The target was a calcium-binding protein from an unclassified Nostoc cyanobacterium, and the sequence used may represent just one domain of it.

Target sequence: MNQPDILTDYQIGEDDLAFQKQQLGIDIFNFQKGNSGNLAGNSNVLVLLDSFPNAAAAAKAIADNNAITSDRGLFVYFNTTLGFSRVVFSQDLSDGGAISVLGNLTNQTDPANLALFSSGDFTLT

The site was a surface formed mostly by strands and their adjoining loops. It faced a helical minibinder of 92 residues.

Starting binder: SKEFEKKVEKVVKEIAKAYKETGGDIEKVYEKFKDKYSEEELLNIDDYVELNPNKYSEDELVYFDMFLHVKFRGKNPVSLEEVEEEIKALKN

Folding the sequences together gives this model.
């Protein structure tokens, strides 16, 4: 995937974001949601309830949380520079591995709405 | 690609130059460039600079980030000092 998707009408709880197992190297999703400093364990889909100016800052906050032990995974964060939420793939969540933005949810302009995400928004195919 | 890298350099330099020429008036910079680049182009450029921050001067990244604030948030919601500190952290 050479360019991230732009999703102008994503509806949390009604739509889902679909990912290919072979593309991500992930066989099963394990979901967590919360402030980046409050997460723990090896979940590989993280919805961050705190906001960040860029994907690198969000990835760093995850890596700085020593309770997070995950490797490959996704995170979702609200971007304070752009004013909408983004979906990011990380090669190593716990160690701040290489990241790539997979999606720009340009209609998701209220960071409080990230609390509406659940495991049902993420599908492996 | 080399072509995309040249485009990124052109865009960040043009915006930084305009910021300096207007004496730091980000609203005038926004009016100059608001229709010159698509949102998709700006998002792709932002992805590249976030992953390659040491290829650009601090001023270029700061002014580009300020432009993105206005383009996507509709206002200048953060101070220049706050953006400068974010860019310094990104480069370290």
């Amino acid at each position: 995937m050479n360019q991230p998707d732009i999703l102008t009408d994503y509806q949390i709880g009604e739509d889902d974001l679909a990912f290919q197992k072979q593309q991500l190297g992930i066989d099963i999703f394990n979901f967590q949601k919360g402030n980046s400093g409050n997460l723990a364990g090896n979940s590989n889909v993280l919805v961050l309830l705190d906001s960040f100016p860029n994907a690198a800052a969000a990835a760093k906050a995850i890596a700085d949380n020593n309770a997070i032990t995950s490797d490959r995974g996704l995170f979702v964060y609200f971007n304070t520079t752009l004013g909408f939420s983004r979906v990011v793939f990380s090669q190593d969540l716990s160690d701040g591995g290489a990241i790539s933005v997979l999606g720009n949810l340009t209609n998701q302009t209220d960071p409080a709405n990230l609390a509406l995400f659940s495991s049902g928004d993420f599908t492996l195919t | 690609s080399k072509e995309f890298e040249k485009k990124v350099e052109k865009v960040v330099k043009e915006i930084a130059k305009a910021y300096k020429e207007t004496g730091g008036d980000i609203e005038k910079v926004y009016e100059k460039f608001k229709d010159k680049y698509s949102e998709e182009e700006l998002l792709n450029i932002d992805d590249y600079v976030e992953l390659n921050p040491n290829k650009y001067s601090e001023d270029e990244l700061v002014y580009f980030d300020m432009f993105l604030h206005v383009k996507f948030r509709g206002k200048n919601p953060v101070s220049l000092e706050e953006v400068e500190e974010e860019i310094k952290a990104l480069k370290n």

Structures and outcomes were all computed rather than measured, so every statement about binding is a forecast drawn from a modelled interface. In each trial, a script mutated the parent, meaning the best design up to that point. All mutations were in the binder.

In trial 1, with F72I and E86R, the binder's predicted hold on the target loosened sharply. Binder Phe72 had rested on the target's hydrophobic Leu82 and Phe84, and binder Glu86 against target Pro53. The variant had no reliable docking arrangement, so its contacts could not be read. Losing the aromatic ring or reversing the charge could each have been responsible.

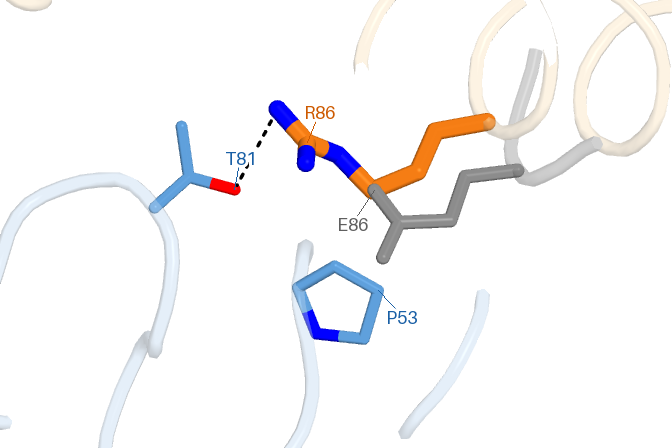
E86R near target Pro53 and Thr81, with the old side chain gray, the new one orange and target residues blue. The close-ups each come from a single predicted structure, whose polar contacts are dashed; some don't hold up in repeat predictions, and the text doesn't count them.

In trial 2, the H69D variant was predicted to perform far worse against the target than the parent. Binder His69 had leaned on target Thr81, and with aspartate there the complex could not be placed with confidence. As this mutation came alone, a short, charged side chain seemed a poor substitute for the ring beside that loop.

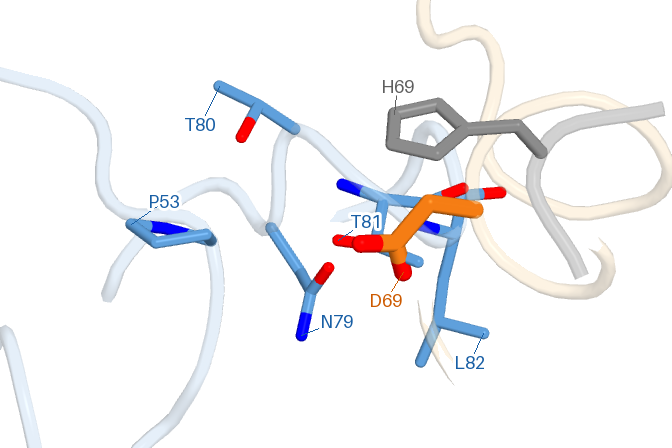
H69D, superimposed on the parent's pose, near target Thr80, Thr81 and Leu82.

In trial 3, for L43I with R73N, predicted binding was higher. Binder Ile43 kept the leucine's contacts with target Ile6, Phe84 and Asn104, but let go of Leu82. Binder Asn73 preserved the arginine's hydrogen bond to the target Thr80 backbone while giving up its packing along Thr81, Leu82 and Gly83. Binder Asp65 and Leu68 also lost contacts, so the contacts did not explain the gain. Both mutations were carried forward.

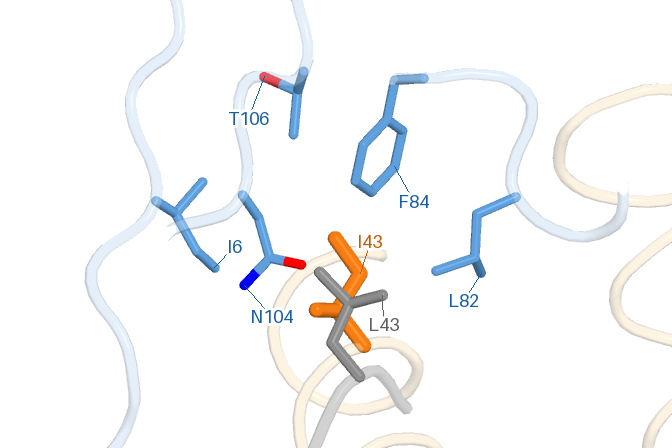
L43I among target Ile6, Leu82, Phe84 and Asn104.

In trial 4, modelling suggested that I43R with H69F severely hindered recognition of the target. Binder Ile43 had occupied a largely hydrophobic patch, while His69 both touched and hydrogen-bonded to target Thr81. No dependable complex emerged. Arginine would bring a charge into that patch and phenylalanine cannot form the histidine's bond, so either was a plausible cause.

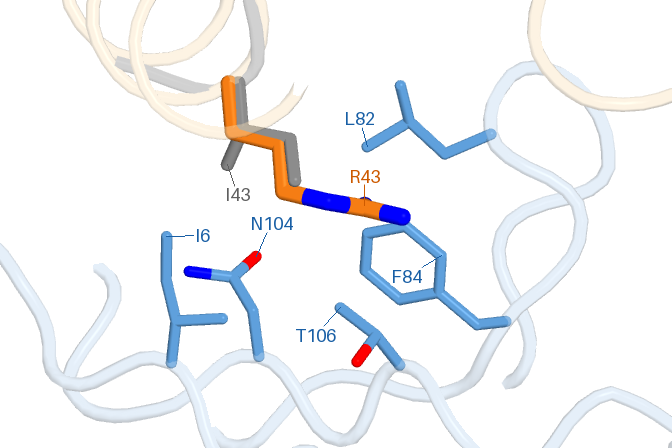
I43R, superimposed on the parent's pose, near target Ile6, Leu82 and Phe84.

In trial 5, with N76L, the predicted hold was about the same. Neither asparagine nor leucine at this binder loop position touched the target consistently, which probably explained the indifference. Binder Leu51 lost its contact with target Ile99 at no evident cost. The parent was retained.

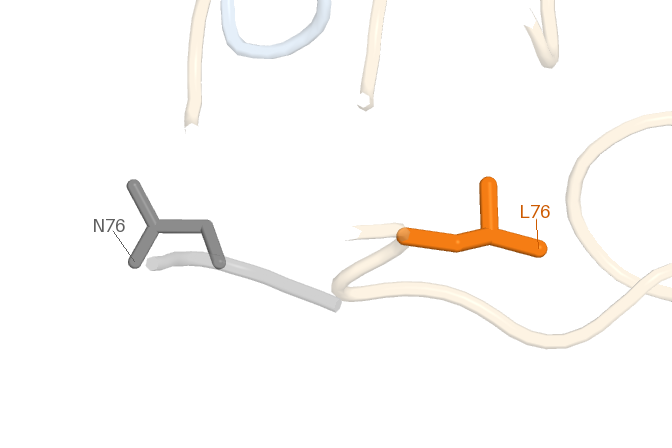
N76L, with the old binder superimposed on the new pose and no target residue near enough to draw.

In trial 6, the variant carrying E50A and L90P was predicted to perform far worse than the parent. Binder Glu50 had lain against target Asn54, hydrogen-bonded to the Ala55 backbone and formed a salt bridge with Arg86. Binder Leu90 had only grazed target Asn54 and Ala56. The variant's placement was uncertain. Alanine could not make those polar bonds, but proline might equally have disturbed the end of helix 5.

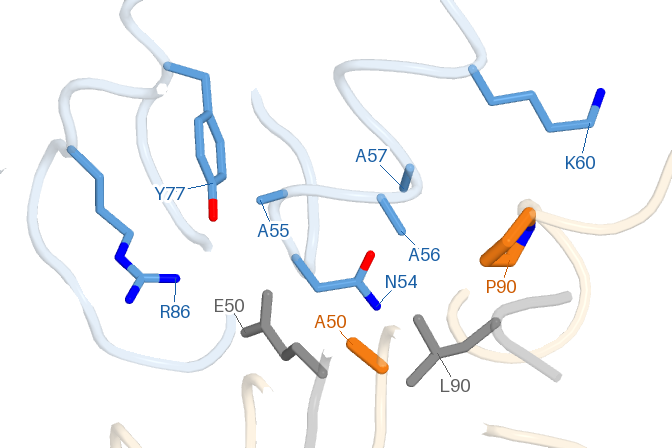
E50A and L90P near target Asn54, Ala55, Ala56 and Arg86.

In trial 7, for E40L with D47P, predicted binding was much lower, with no trustworthy docking. Binder Glu40 had touched target Ile6, and binder Asp47 had paired with target Arg86 while contacting Pro4 and Val101. Proline removed that charge and lacks the backbone NH a helix needs, making it the likelier culprit, although it was not tested alone.

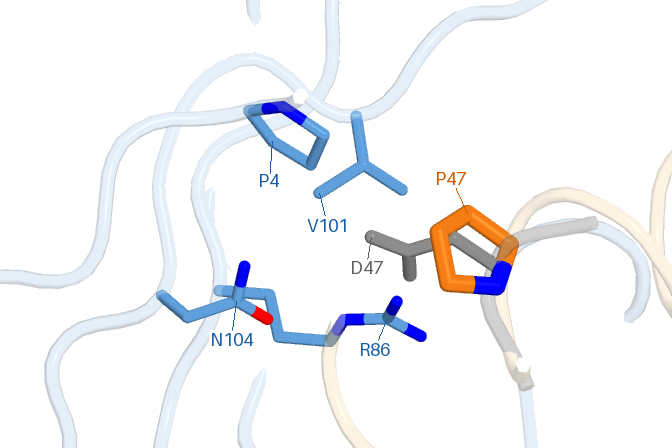
D47P, superimposed on the parent's pose, near target Pro4, Arg86 and Val101.

In trial 8, modelling suggested that D47L with E86K greatly impaired recognition. Leucine suits a helix, but it could not replace binder Asp47 in the salt bridge to target Arg86. Lysine reversed the charge of binder Glu86 beside target Pro53. No convincing complex formed in the model, and the two effects could not be separated.

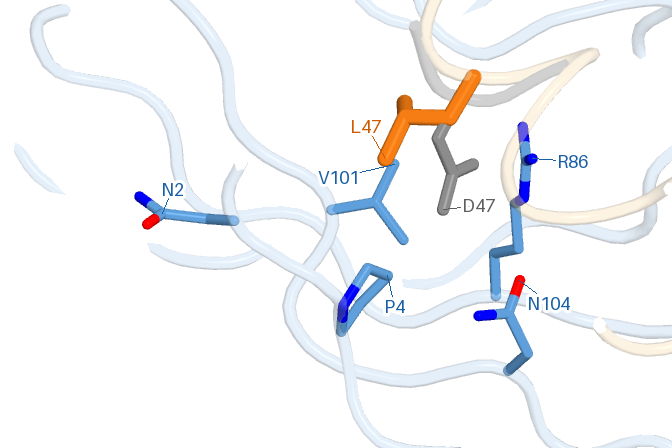
D47L near target Pro4, Arg86 and Val101.

In trial 9, with I43L and N73K, the predicted hold loosened greatly, leaving no clear binding arrangement. Binder Ile43 had contacted target Ile6, Phe84 and Asn104, and Asn73 had bonded to the Thr80 backbone. Leucine at 43 had docked in the starting design, so suspicion fell on the lysine or the combination. Simple length or charge was not an adequate explanation, since arginine had also docked at 73.

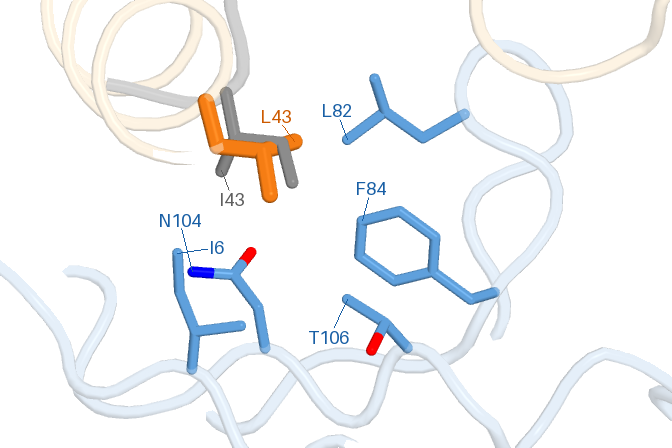
I43L among target Ile6, Leu82, Phe84 and Asn104.

In trial 10, the variant with D46H and E50D was predicted to perform far better than the parent. Binder Asp46 had formed a salt bridge with target Arg86, whereas His46 nestled against target Asn54, Thr81 and Leu82 and hydrogen-bonded to Asn79. The shorter binder Asp50 still touched target Asn54 but no longer bonded to Ala55 or Arg86. Binder Ile43 traded target Ile6 for Leu82, and Asp47 lost Val101.

Histidine offers a flat face for packing and nitrogens for hydrogen bonding, a combination that may have suited this partly polar surface better than a crowd of acids around one arginine. Neither mutation could be credited alone, and both were carried forward.

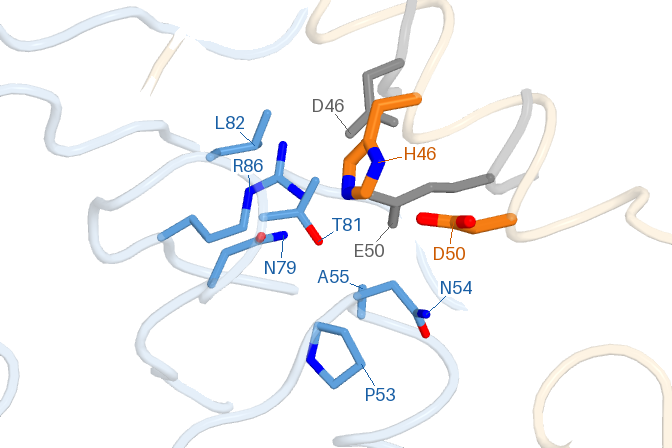
D46H and E50D near target Asn54, Asn79, Thr81, Leu82 and Arg86.

In trial 11, for D47L with L68S, predicted binding was far lower, and the docking was unresolved. Binder Asp47 had supplied the remaining salt bridge to target Arg86, and binder Leu68 had rested on target Thr81. Every replacement of Asp47 had now accompanied a large predicted loss, which suggested that the charge mattered, though the small, polar serine might also have left a gap.

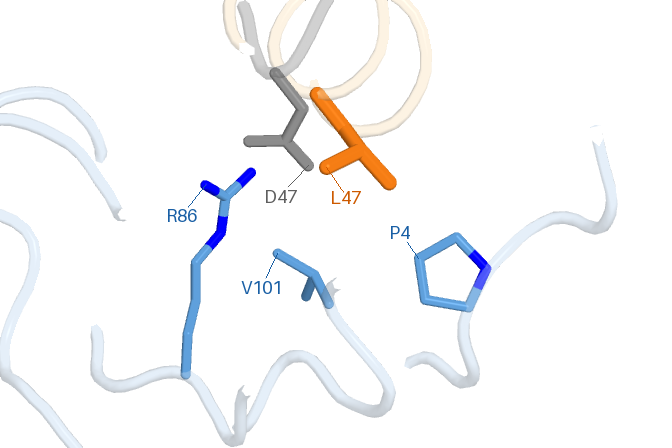
D47L near target Pro4, Arg86 and Val101.

In trial 12, modelling suggested that P77N with V78K enhanced recognition. Neither original binder loop residue had made a lasting contact with the target. Now Asn77 brushed target Thr80 and Lys78 hydrogen-bonded to it, although binder His46 lost touch with target Asn54. A long polar side chain on a possibly more flexible loop seemed to extend the interface. Both mutations were carried forward.

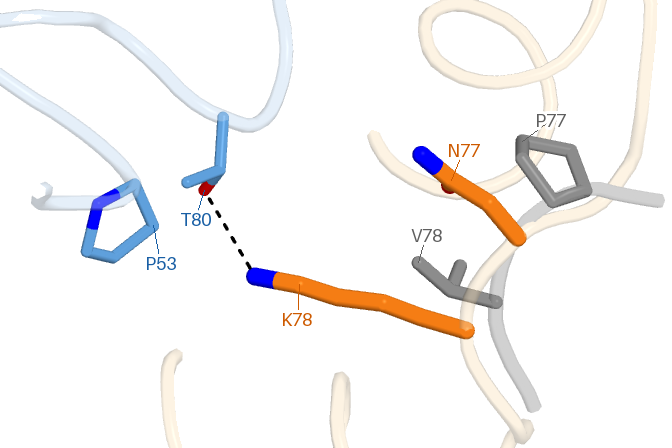
P77N and V78K near target Pro53 and Thr80.

In trial 13, with D50H and F72L, the predicted hold loosened. Binder His50 touched target Asn54 just as the aspartate had, but Leu72 reached only Leu82, where phenylalanine had covered Phe84 too. Binder Asp65, Asn73 and Lys78 gained packing on the target, while His69 slipped off Thr81 and Asn73 lost its backbone hydrogen bond, which in this parent went to Thr81. The missing aromatic contact was a reasonable explanation, though not an isolated one.

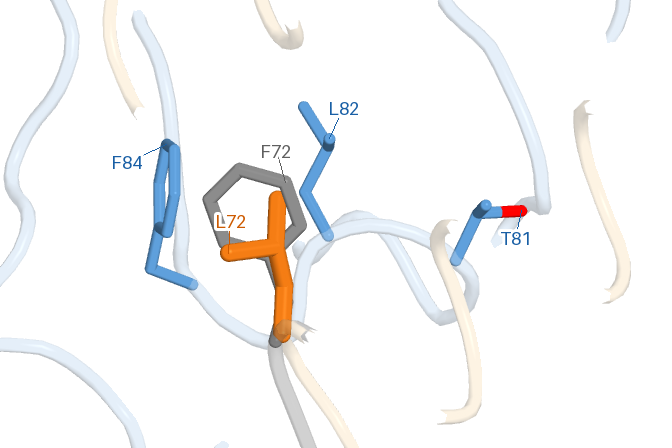
F72L beside target Thr81, Leu82 and Phe84.

In trial 14, the E86P variant was predicted to perform far worse than the parent and had no well-defined place on the target. Binder Glu86 had touched only target Pro53. Proline could have distorted helix 5, or the glutamate could have mattered more than its modest contact implied, as the earlier arginine and lysine variants also allowed.

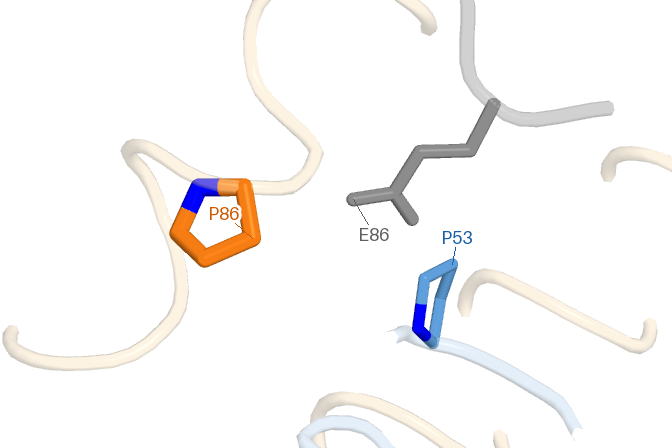
E86P, superimposed on the parent's pose, beside target Pro53.

In trial 15, for I43T with N73Y, predicted binding was much lower. Binder Ile43 had sat against target Leu82 and Phe84, but the smaller, more polar threonine only skimmed them and nearby Arg86 and Asn104. Binder Tyr73 bonded to the target backbone at Thr80 instead of Thr81 and spread over Thr80, Thr81 and Gly83. Its added contact apparently did not offset the weaker hydrophobic fit, and its bulk may have carried a cost of its own.

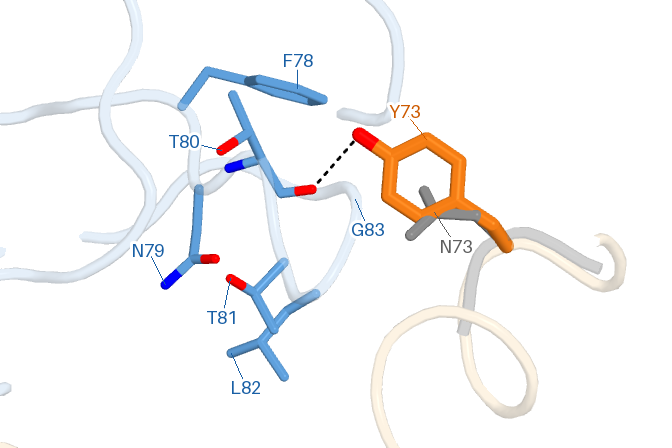
N73Y beside target Thr80, Thr81 and Gly83.

In trial 16, modelling suggested that D65Q with L68P strongly hindered recognition, and no credible complex was found. Binder Asp65 had been at the fringe of target Thr81, while Leu68 lay directly against it. A proline within helix 4 probably disturbed several residues facing that loop, although the glutamine could not be cleared.

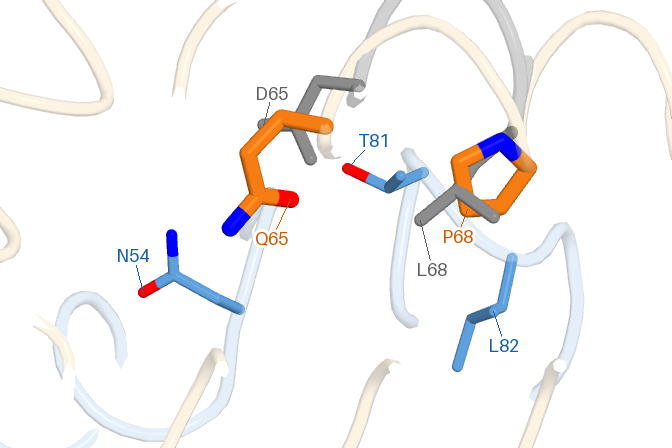
D65Q and L68P near target Asn54, Thr81 and Leu82.

In trial 17, with E40M and D65N, the predicted hold was essentially unchanged. Binder Met40 touched target Ile6 as the glutamate had, and Asn65 remained as marginal to target Thr81 as the aspartate. Neither negative charge appeared necessary, and the parent was retained.

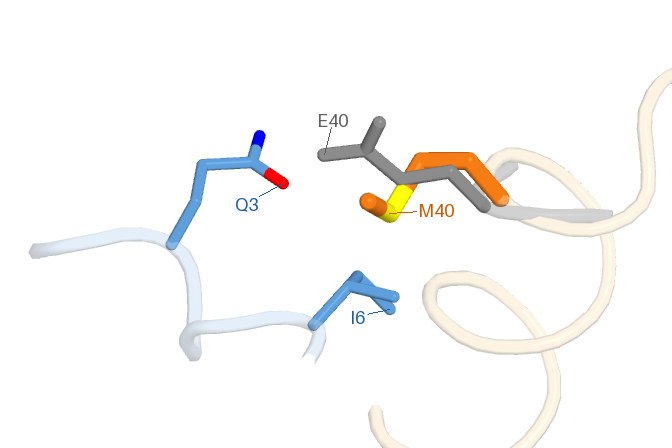
E40M near target Gln3 and Ile6.

In trial 18, the variant with N77P and E86I was predicted to perform far worse than the parent. Restoring binder Pro77 removed the light contact with target Thr80, while Ile86 still touched target Pro53. Binder Phe72 lost target Phe84, and Asn73 lost its bond to the Thr81 backbone. New contacts from binder Asp65 to Thr81 and Asn73 to Gly83 evidently did not compensate. Either mutation might have shifted the fit.

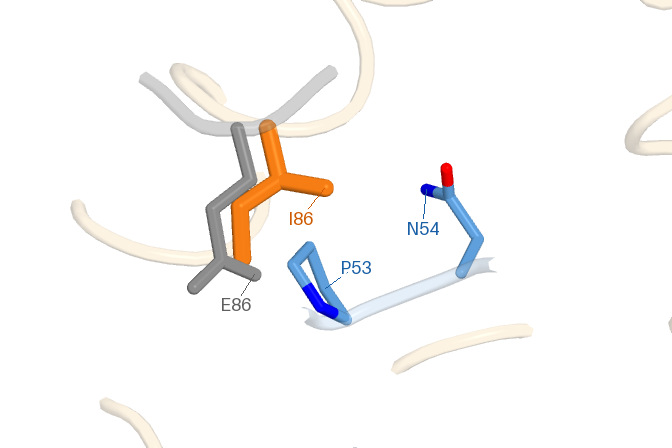
E86I near target Pro53 and Asn54.

In trial 19, for D50S, predicted binding was higher. Binder Ser50 kept the aspartate's contact with target Asn54, while binder His46 regained Asn54 and Asp65 settled against Thr81. The aspartate had formed no salt bridge, so a smaller, neutral side chain may have shed an unhelpful charge and let its neighbours sit closer. The mutation was kept.

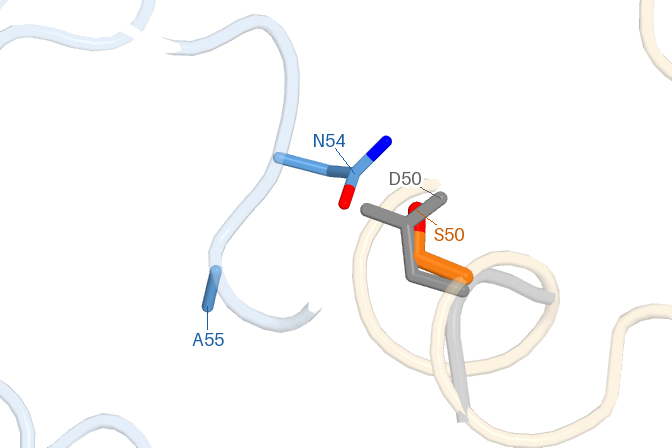
D50S beside target Asn54 and Ala55.

That variant was the best design overall, combining L43I, D46H, E50S, R73N, P77N and V78K. It was predicted to bind far better than the starting design, with a confidently modelled interface.

Final binder: SKEFEKKVEKVVKEIAKAYKETGGDIEKVYEKFKDKYSEEELINIHDYVSLNPNKYSEDELVYFDMFLHVKFNGKNNKSLEEVEEEIKALKN

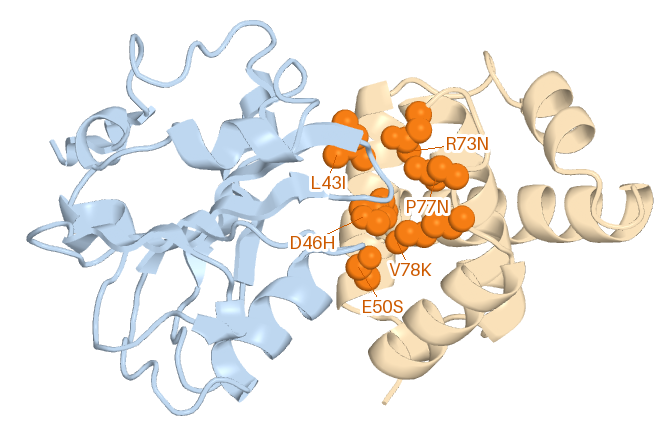
The whole final complex, with the target pale blue, the binder pale orange and side chains that differ from the start shown as orange spheres.

The predictions favored a binder that covered target Leu82 and Phe84 with hydrophobic side chains, isoleucine at 43 and phenylalanine at 72, and surrounded the Thr80–Thr81 loop with Leu68, His69 and the hydrogen-bonding Asn73 and Lys78. They favored histidine at 46, reaching target Pro53, Asn54, Asn79, Thr81 and Leu82, with a small, neutral serine at 50. One acid, binder Asp47, appeared sufficient for target Arg86, and glutamate remained the preferred residue at binder position 86, beside target Pro53. Binder positions 40, 65 and 76 tolerated some change.

The models disfavored prolines in the binder's helices, aspartate at 69, polar or charged residues at 43, smaller side chains at 68 or 72, and loss of Asp47 or Glu86. Only H69D, E86P and D50S changed predicted binding when tested alone, so the other preferences remained inferences from paired mutations.